# Binding the helices and strand of an archaeal transcription factor

An arginine on a strand stood out in an otherwise largely helical site on our target, transcription factor E from a Thermoprotei archaeon.

The target's sequence was: MNALRRKLLLEYASDISGPLAAKVLAVIIERGEATDEEIASILKVDNPNEVRKILIKLHEADILTYRRERDENIGWYTYYWRLKDENIVNVLTRRIKAVIRVLERKMSYEQNNNFYVCLQCLRRFTIEEAYDLDFTCPECGAILFEDNNEELINVLSMLIKNIKIKLKSISQTPIPAQ

We began with this 77-residue minibinder: NPEKSKEILRKIAKALSGDGDDEEGADLNPLLEPIFEENPPDMNKILRLLAKSLLSDSSKESKEVFKEVKEYVKEDR

Predicted starting complex, target first:
């Protein structure tokens, strides 16, 4: 698995179901497949139900799938969890595109407004809001000053550019080592 | 210092994500942290500028995150 894909997927798992979820997923990635009891044993988690709840959440997020086998000794089904490999690029792509869209919306908001700031409270207002306040901070009474947001726009643009590069990298097959 | 900068970025990203975005996967934290893993030379400036976008929201959470960033970023240029 691509190192960037692995890192982003583990971080996403943690966002879904906490730090233990990233560890659960890491075990599955390393082993190829595992049962909840095997994962709980490896991670030294006393109750496999805690692991099982995480596996279900990761399944609902299209990160994991499973196969099941009838246990010949006890007649019950055992579930073997694995990555849903066919969907991982799509999951990460959708997540990255959503982040890009949020940042682009923030950048557009900054580009399409003039801002005023209270130098005491550091709260920002659009020119329309500042006008309604008679250019006076409602919290402390200080006069509002025009706020140059050019550097903020440049930072947002740089972040969007860098994230778009990571998006392209997620889709690519790793380059063979020479 | 790099570990503290990453913690501050997580707080900023969480505040930005909760800033009224209803789109799926809008949590910025996981994608922003790896971008800064090599400690960009202007990290404190970047953190201050990103936190500035929170000041348009009068929520208590956004103000608390900005105050934390301001206190963290007191390094002379």
């Amino acid at each position: 698995m691509n190192a960037l894909r692995r890192k982003l997927l583990l971080e996403y798992a943690s966002d879904i179901s906490g730090p233990l979820a990233a560890k659960v997923l890491a075990v599955i990635i390393e082993r190829g497949e595992a049962t909840d009891e095997e994962i709980a044993s490896i991670l030294k988690v006393d109750n496999p139900n805690e692991v099982r709840k995480i596996l279900i959440k990761l399944h609902e997020a299209d990160i994991l799938t499973y196969r099941r086998e009838r246990d010949e000794n006890i007649g019950w089904y055992t579930y073997y969890w694995r990555l849903k490999d066919e969907n991982i690029v799509n999951v990460l792509t959708r997540r990255i595109k959503a982040v890009i869209r949020v940042l682009e919306r923030k950048m557009s908001y900054e580009q399409n407004n003039n801002f005023y700031v209270c130098l005491q409270c550091l709260r920002r207002f659009t020119i329309e809001e500042a006008y309604d306040l008679d250019f006076t901070c409602p919290e402390c009474g200080a006069i509002l000053f025009e706020d140059n947001n050019e550097e903020l726009i440049n930072v947002l643009s740089m972040l969007i550019k860098n994230i778009k590069i990571k998006l392209k990298s997620i889709s690519q097959t790793p380059i063979p080592a020479q | 210092n790099p570990e503290k900068s990453k913690e501050i970025l997580r707080k900023i990203a969480k505040a930005l994500s909760g800033d009224g975005d209803d789109e799926e996967g809008a949590d910025l934290n996981p994608l922003l942290e790896p971008i800064f893993e090599e400690n960009p030379p202007d990290m404190n400036k970047i953190l201050r500028l990103l936190a500035k976008s929170l000041l348009s929201d009068s929520s208590k959470e956004s103000k608390e995150v900005f105050k934390e960033v301001k206190e963290y970023v007191k390094e002379d240029r």

Every structure and outcome here was computed, and none came from an assay. A script chose the changes, and each mutant was compared with the parent, meaning the best design up to that point.

## The strand and its surroundings

The first mutant, A26R+L55A, was predicted to bind more strongly than the start, and became the parent. The start had no reliable placement on the target. Now binder A55, in helix 3, lay against target R124 and hydrogen-bonded through its backbone to target R123 and the R124 backbone. Binder R26 had no steady partner. The smaller alanine may have let the backbones approach, though neither change was tested alone.

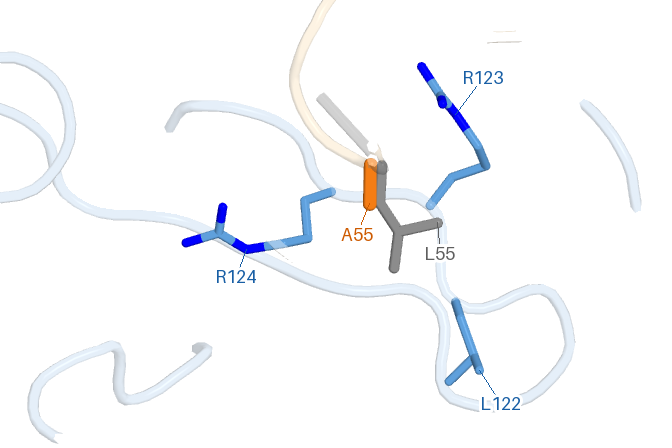
L55A beside target L122, R123 and R124, with the old side chain gray, the new one orange and target residues blue. The close-ups each come from a single predicted structure, whose polar contacts are dashed; the description keeps to bonds found in a majority of the models.

For S53Y, predicted affinity was severely compromised. The serine had only grazed target K106, E110, R124 and L152, and with tyrosine the binder could not be placed confidently. A ring was probably too large for that gap.

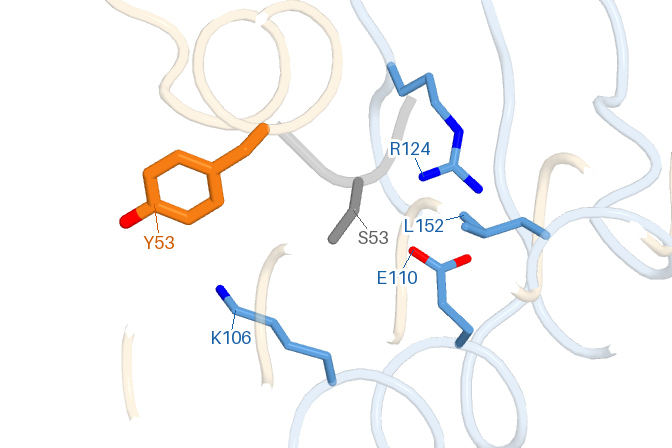
S53Y laid onto the parent's pose, among target K106, E110, R124 and L152.

L16N was a predicted setback. The leucine, in binder helix 1, had rested against target K106, and the mutant had no dependable pose. Lysine has a long hydrocarbon stem, which plausibly suited leucine better than a short polar amide.

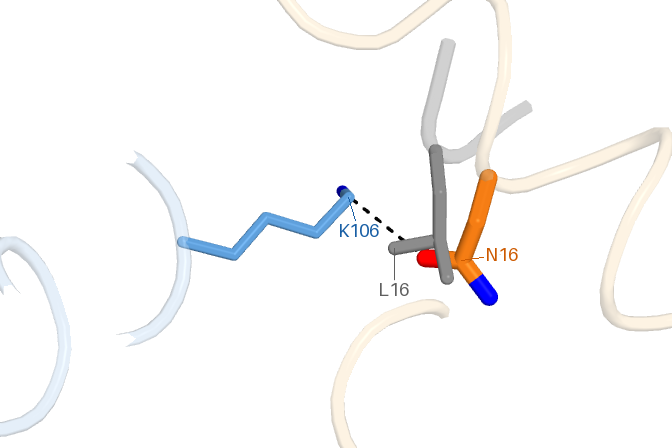
L16N beside target K106.

With S53Y+K70I in place, the binder was predicted to underperform the parent. Binder K70, in helix 4, had touched target L122 and hydrogen-bonded to the backbone of target C121, a bond an isoleucine side chain cannot make. As with the tyrosine alone, the pose was uncertain.

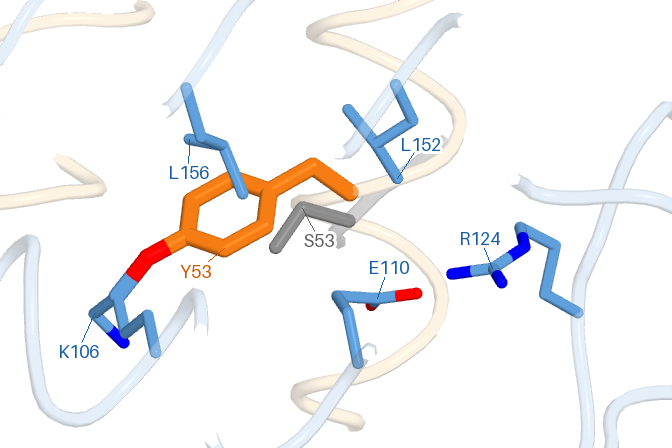
S53Y among target K106, E110, R124, L152 and L156.

Predicted affinity for K52D went down. The lysine had contacted target R124, formed a salt bridge with target D147 and hydrogen-bonded to the neighbouring N148 backbone. Aspartate would have set one negative charge against another, which may explain why no clear pose emerged.

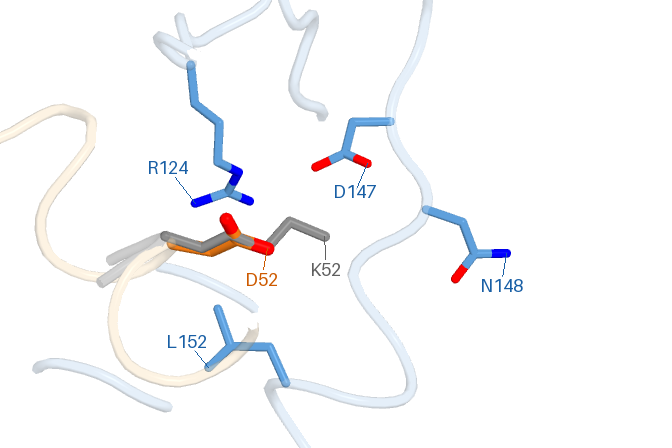
K52D near target R124, D147, N148 and L152.

The L54W mutant was expected to bind far more weakly than the parent. It lost its defined placement, although the leucine had made no steady contact with the target. The contacts did not explain this one.

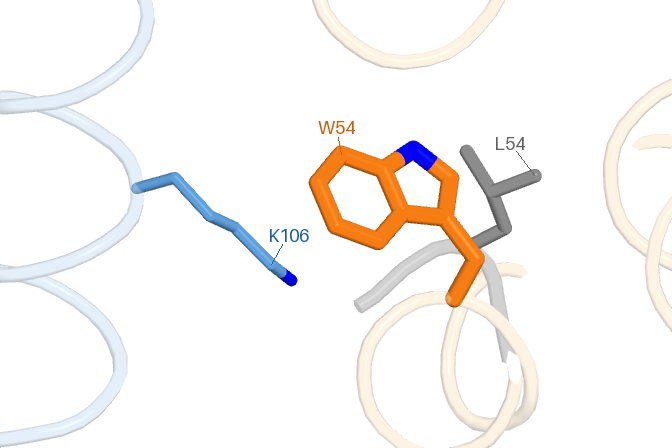
L54W near target K106.

For K45E+K70N, computed affinity was compromised. Binder K45 had formed a salt bridge with target E151, and binder K70 had engaged target C121 and L122. The mutant's pose was unresolved, and the charge reversal, the shorter side chain or both could have been responsible.

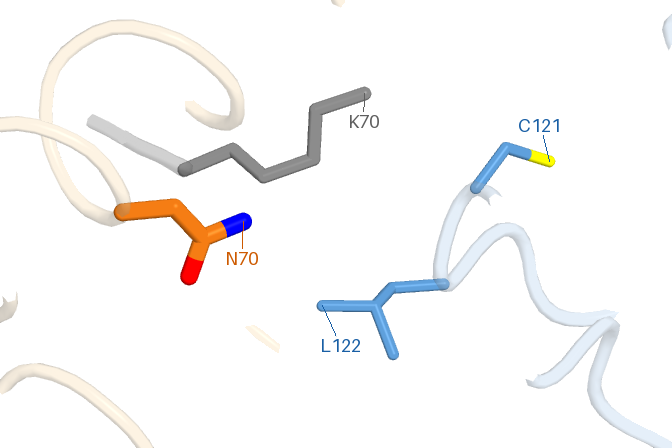
K70N beside target C121 and L122.

## The helical face

E24L came out as a neutral change in the predictions, so the parent stayed. In binder helix 2, the glutamate had touched target A98 and paired with target R101, whereas leucine lay against target V99 and V102. Binder L28 also lost its contacts with target V99 and L103, so gains and losses may have cancelled.

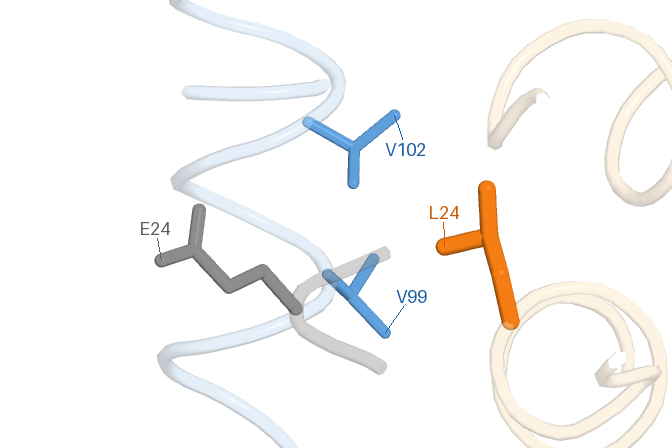
E24L beside target V99 and V102, with the old binder laid onto the new pose.

With P34M in place, the binder was predicted to far outperform the parent, and replaced it. Proline had reached only target K7, while methionine also reached target L4 and K166. Its flexible, nonpolar chain seemed well suited to a patch of leucine and lysine stems, and removing a proline may have steadied the helix. Binder R26 now also paired with target D15.

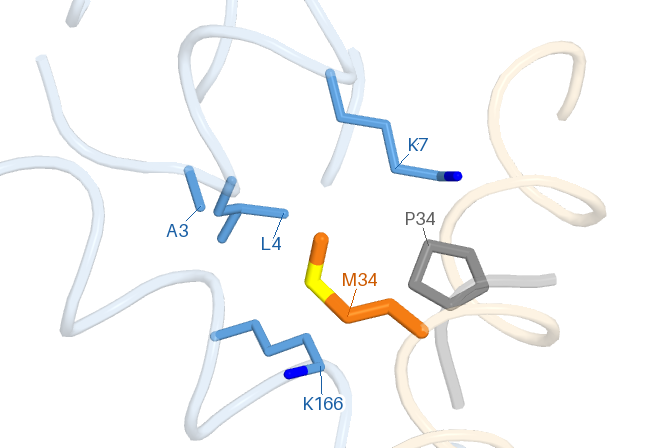
P34M among target A3, L4, K7 and K166.

Predicted affinity for L31M fell sharply. The leucine had nestled against target L8, V99 and I163, and methionine kept these while adding target I96 and K166. Touching more residues evidently did not ensure a better fit. Binder P30 lost contact with target K7 and L8, so the longer chain may have unsettled the helix.

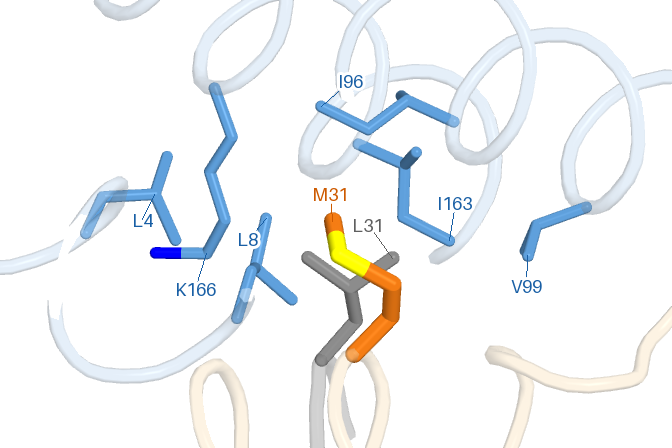
L31M among target L4, L8, I96, V99, I163 and K166.

The M34V mutant was expected to bind much more weakly than the parent. Valine still met target L4 and K7 but no longer K166, and binder I35 lost target L159. A short, branched side chain probably offered too little reach, and valine is also a poorer helix former.

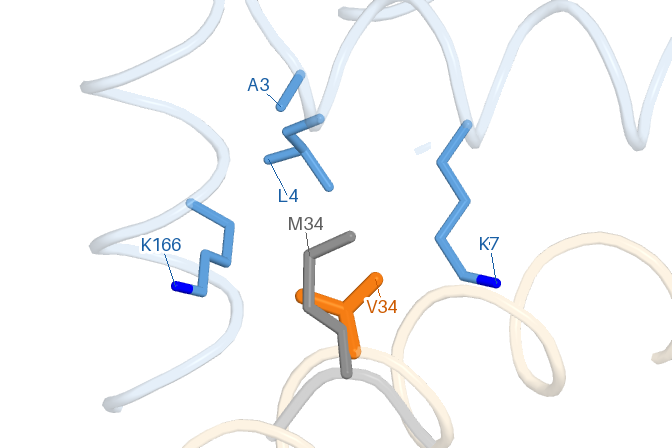
M34V among target A3, L4, K7 and K166.

## Across both faces

For E38I+L49Y, modelled affinity was compromised. Binder position 38 traded a salt bridge with target K166 for contact with target N162. The tyrosine spread over target E151, L152 and V155, where leucine had met only E151. The pose shifted, and salt bridges to target D15, R101 and R105 disappeared, perhaps outweighing the new packing.

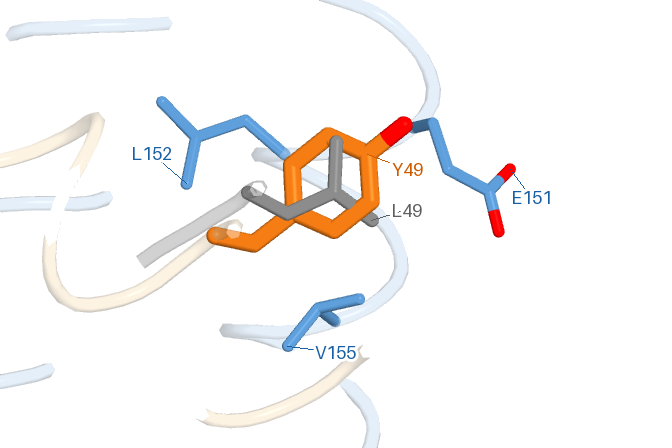
L49Y beside target E151, L152 and V155.

E24D+L28V+L31R+A55V was a large predicted setback, with no trustworthy pose. It shortened binder E24, which had paired with target R101 and R105, and binder L28, which had leaned on target V99 and L103. It also placed a charge among target L8, V99 and I163, and added bulk beside target R124. Burying arginine was a likely cost, but the changes could not be separated.

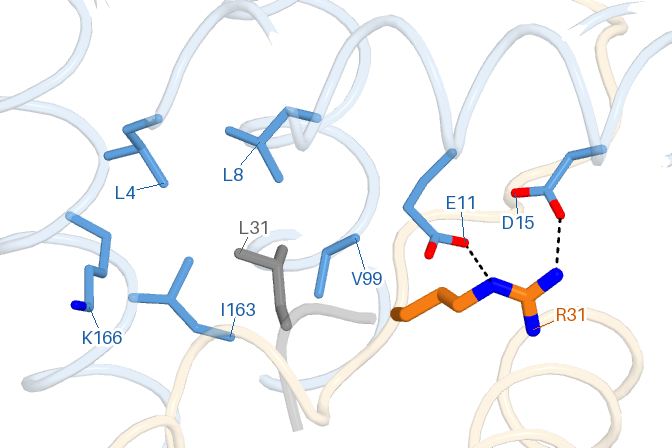
L31R among target L4, L8, E11, D15, V99, I163 and K166.

With P30I+D42Q+L49Q+S58H in place, the binder outperformed the parent in the predictions and was carried forward. Binder I30 kept proline's contacts with target K7, L8 and E11, while binder Q42 only brushed target M158. Binder Q49 went beyond leucine's contact with target E151, hydrogen-bonding to that glutamate and the target L152 backbone, and lying against target V155.

In the binder's loop, where serine had lacked a steady partner, H58 hydrogen-bonded to target R123 and the R124 backbone and met target F125. The new hydrogen bonds plausibly helped, though no single change could take the credit.

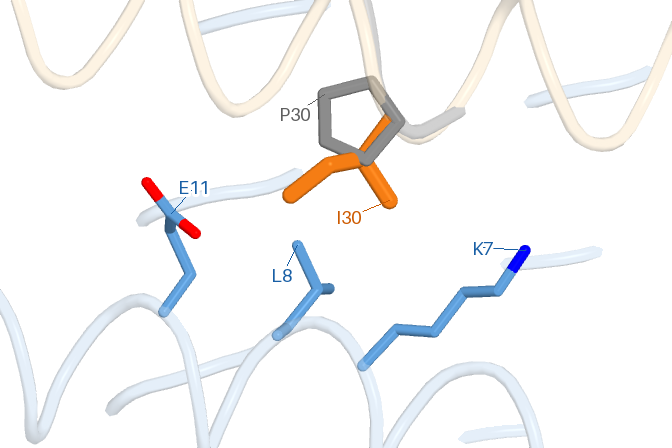
P30I beside target K7, L8 and E11.

## The charged rim

Predicted affinity for L16I+S17D+R26L+E37K dropped steeply. Binder R26 had formed salt bridges with target E11 and D15, and binder E37 with target K7. Neither replacement held a partner. Binder I16 lost leucine's contact with target K106, and binder D17, like the serine, hardly reached target V102. The lost charge pairs probably contributed.

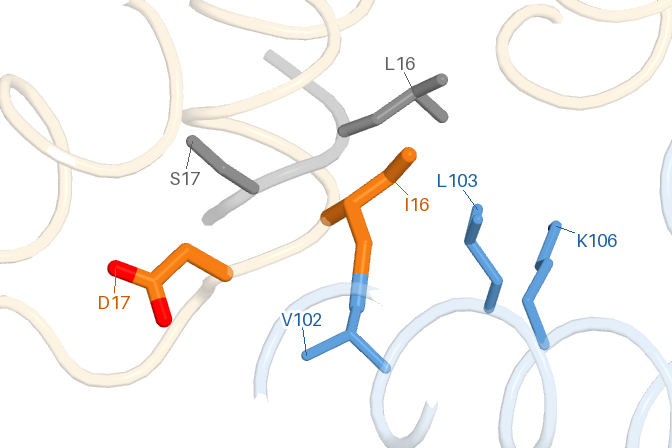
L16I+S17D near target V102, L103 and K106.

The E23L+E24A+Q49H+L54R mutant was expected to bind more weakly than the parent. Binder position 23 lost its salt bridges to target R94 and R95, and position 24 lost its packing against target A98 and V102. Binder H49 kept a hydrogen bond to target E151 but exchanged target L152 and V155 for M158, while binder position 54 stayed peripheral. Any of these losses could have mattered.

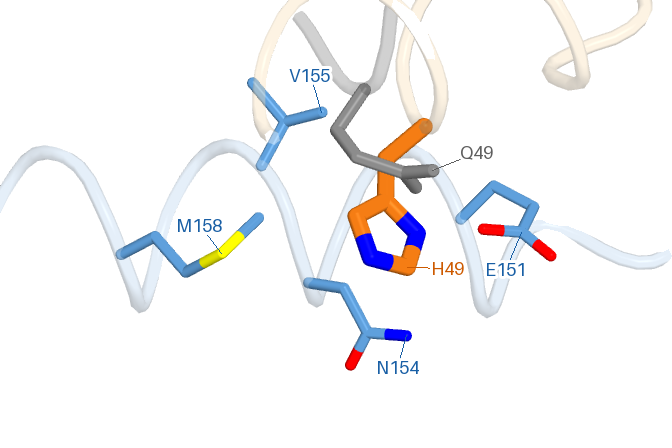
Q49H near target E151, N154, V155 and M158, with the old binder laid onto the new pose.

For E23Q+R77S, predicted affinity was essentially unaltered, and the parent was kept. Binder Q23 still touched target R95. It gave up the salt bridges to target R94 and R95 but removed a like charge near target D15, possibly an even trade. Binder position 77 had no steady contact either way.

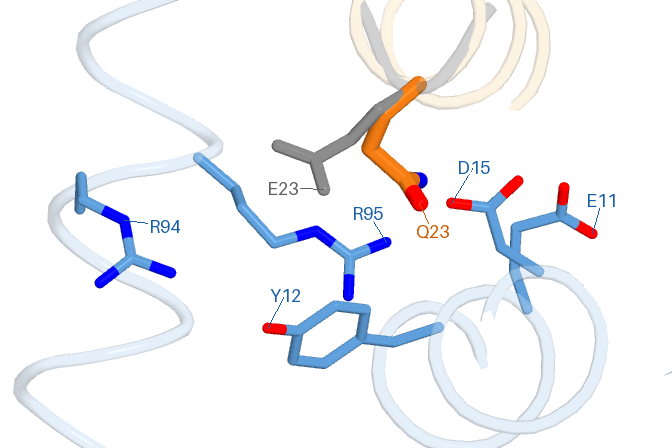
E23Q near target E11, Y12, D15, R94 and R95.

## The whole interface

The best design carried A26R+P30I+P34M+D42Q+L49Q+L55A+S58H. It had a confidently modelled interface and was predicted to bind far better than the start.

Its sequence was: NPEKSKEILRKIAKALSGDGDDEEGRDLNILLEMIFEENPPQMNKILRQLAKSLASDHSKESKEVFKEVKEYVKEDR

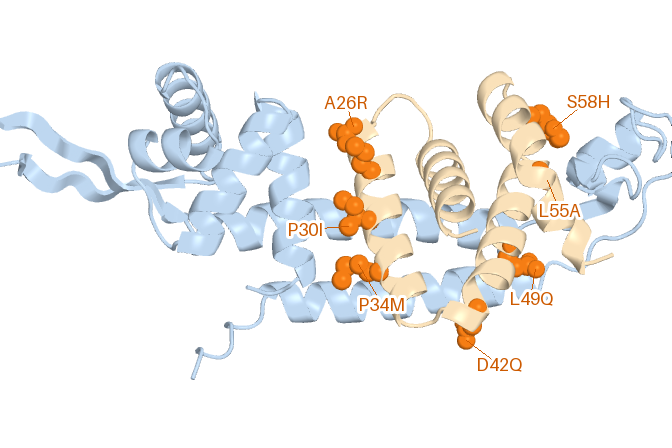
The final complex, with the target pale blue, the binder pale orange and side chains that differ from the start as orange spheres.

So what did this target want? On its helices, the predictions favored a fitted nonpolar stripe from the binder: leucines at 28, 31 and 32, a long methionine at 34 against target L4 and K7, and isoleucines at 35 and 46 against target L159. Binder L16 added packing against target K106.

Around the target's strand, the favored binder had a small alanine at 55, hydrogen-bonding glutamine at 49 and histidine at 58. Binder R26, E37, E38, K45 and K52 met opposite charges along the rim. Most of these preferences rested on combined changes, whereas the salt bridges at binder 23 and 24 each appeared replaceable.

The predictions disfavored large rings at binder 53 and 54, asparagine at 16, an acid at 52, a short side chain at 34, and even the mild swap of leucine for methionine at 31.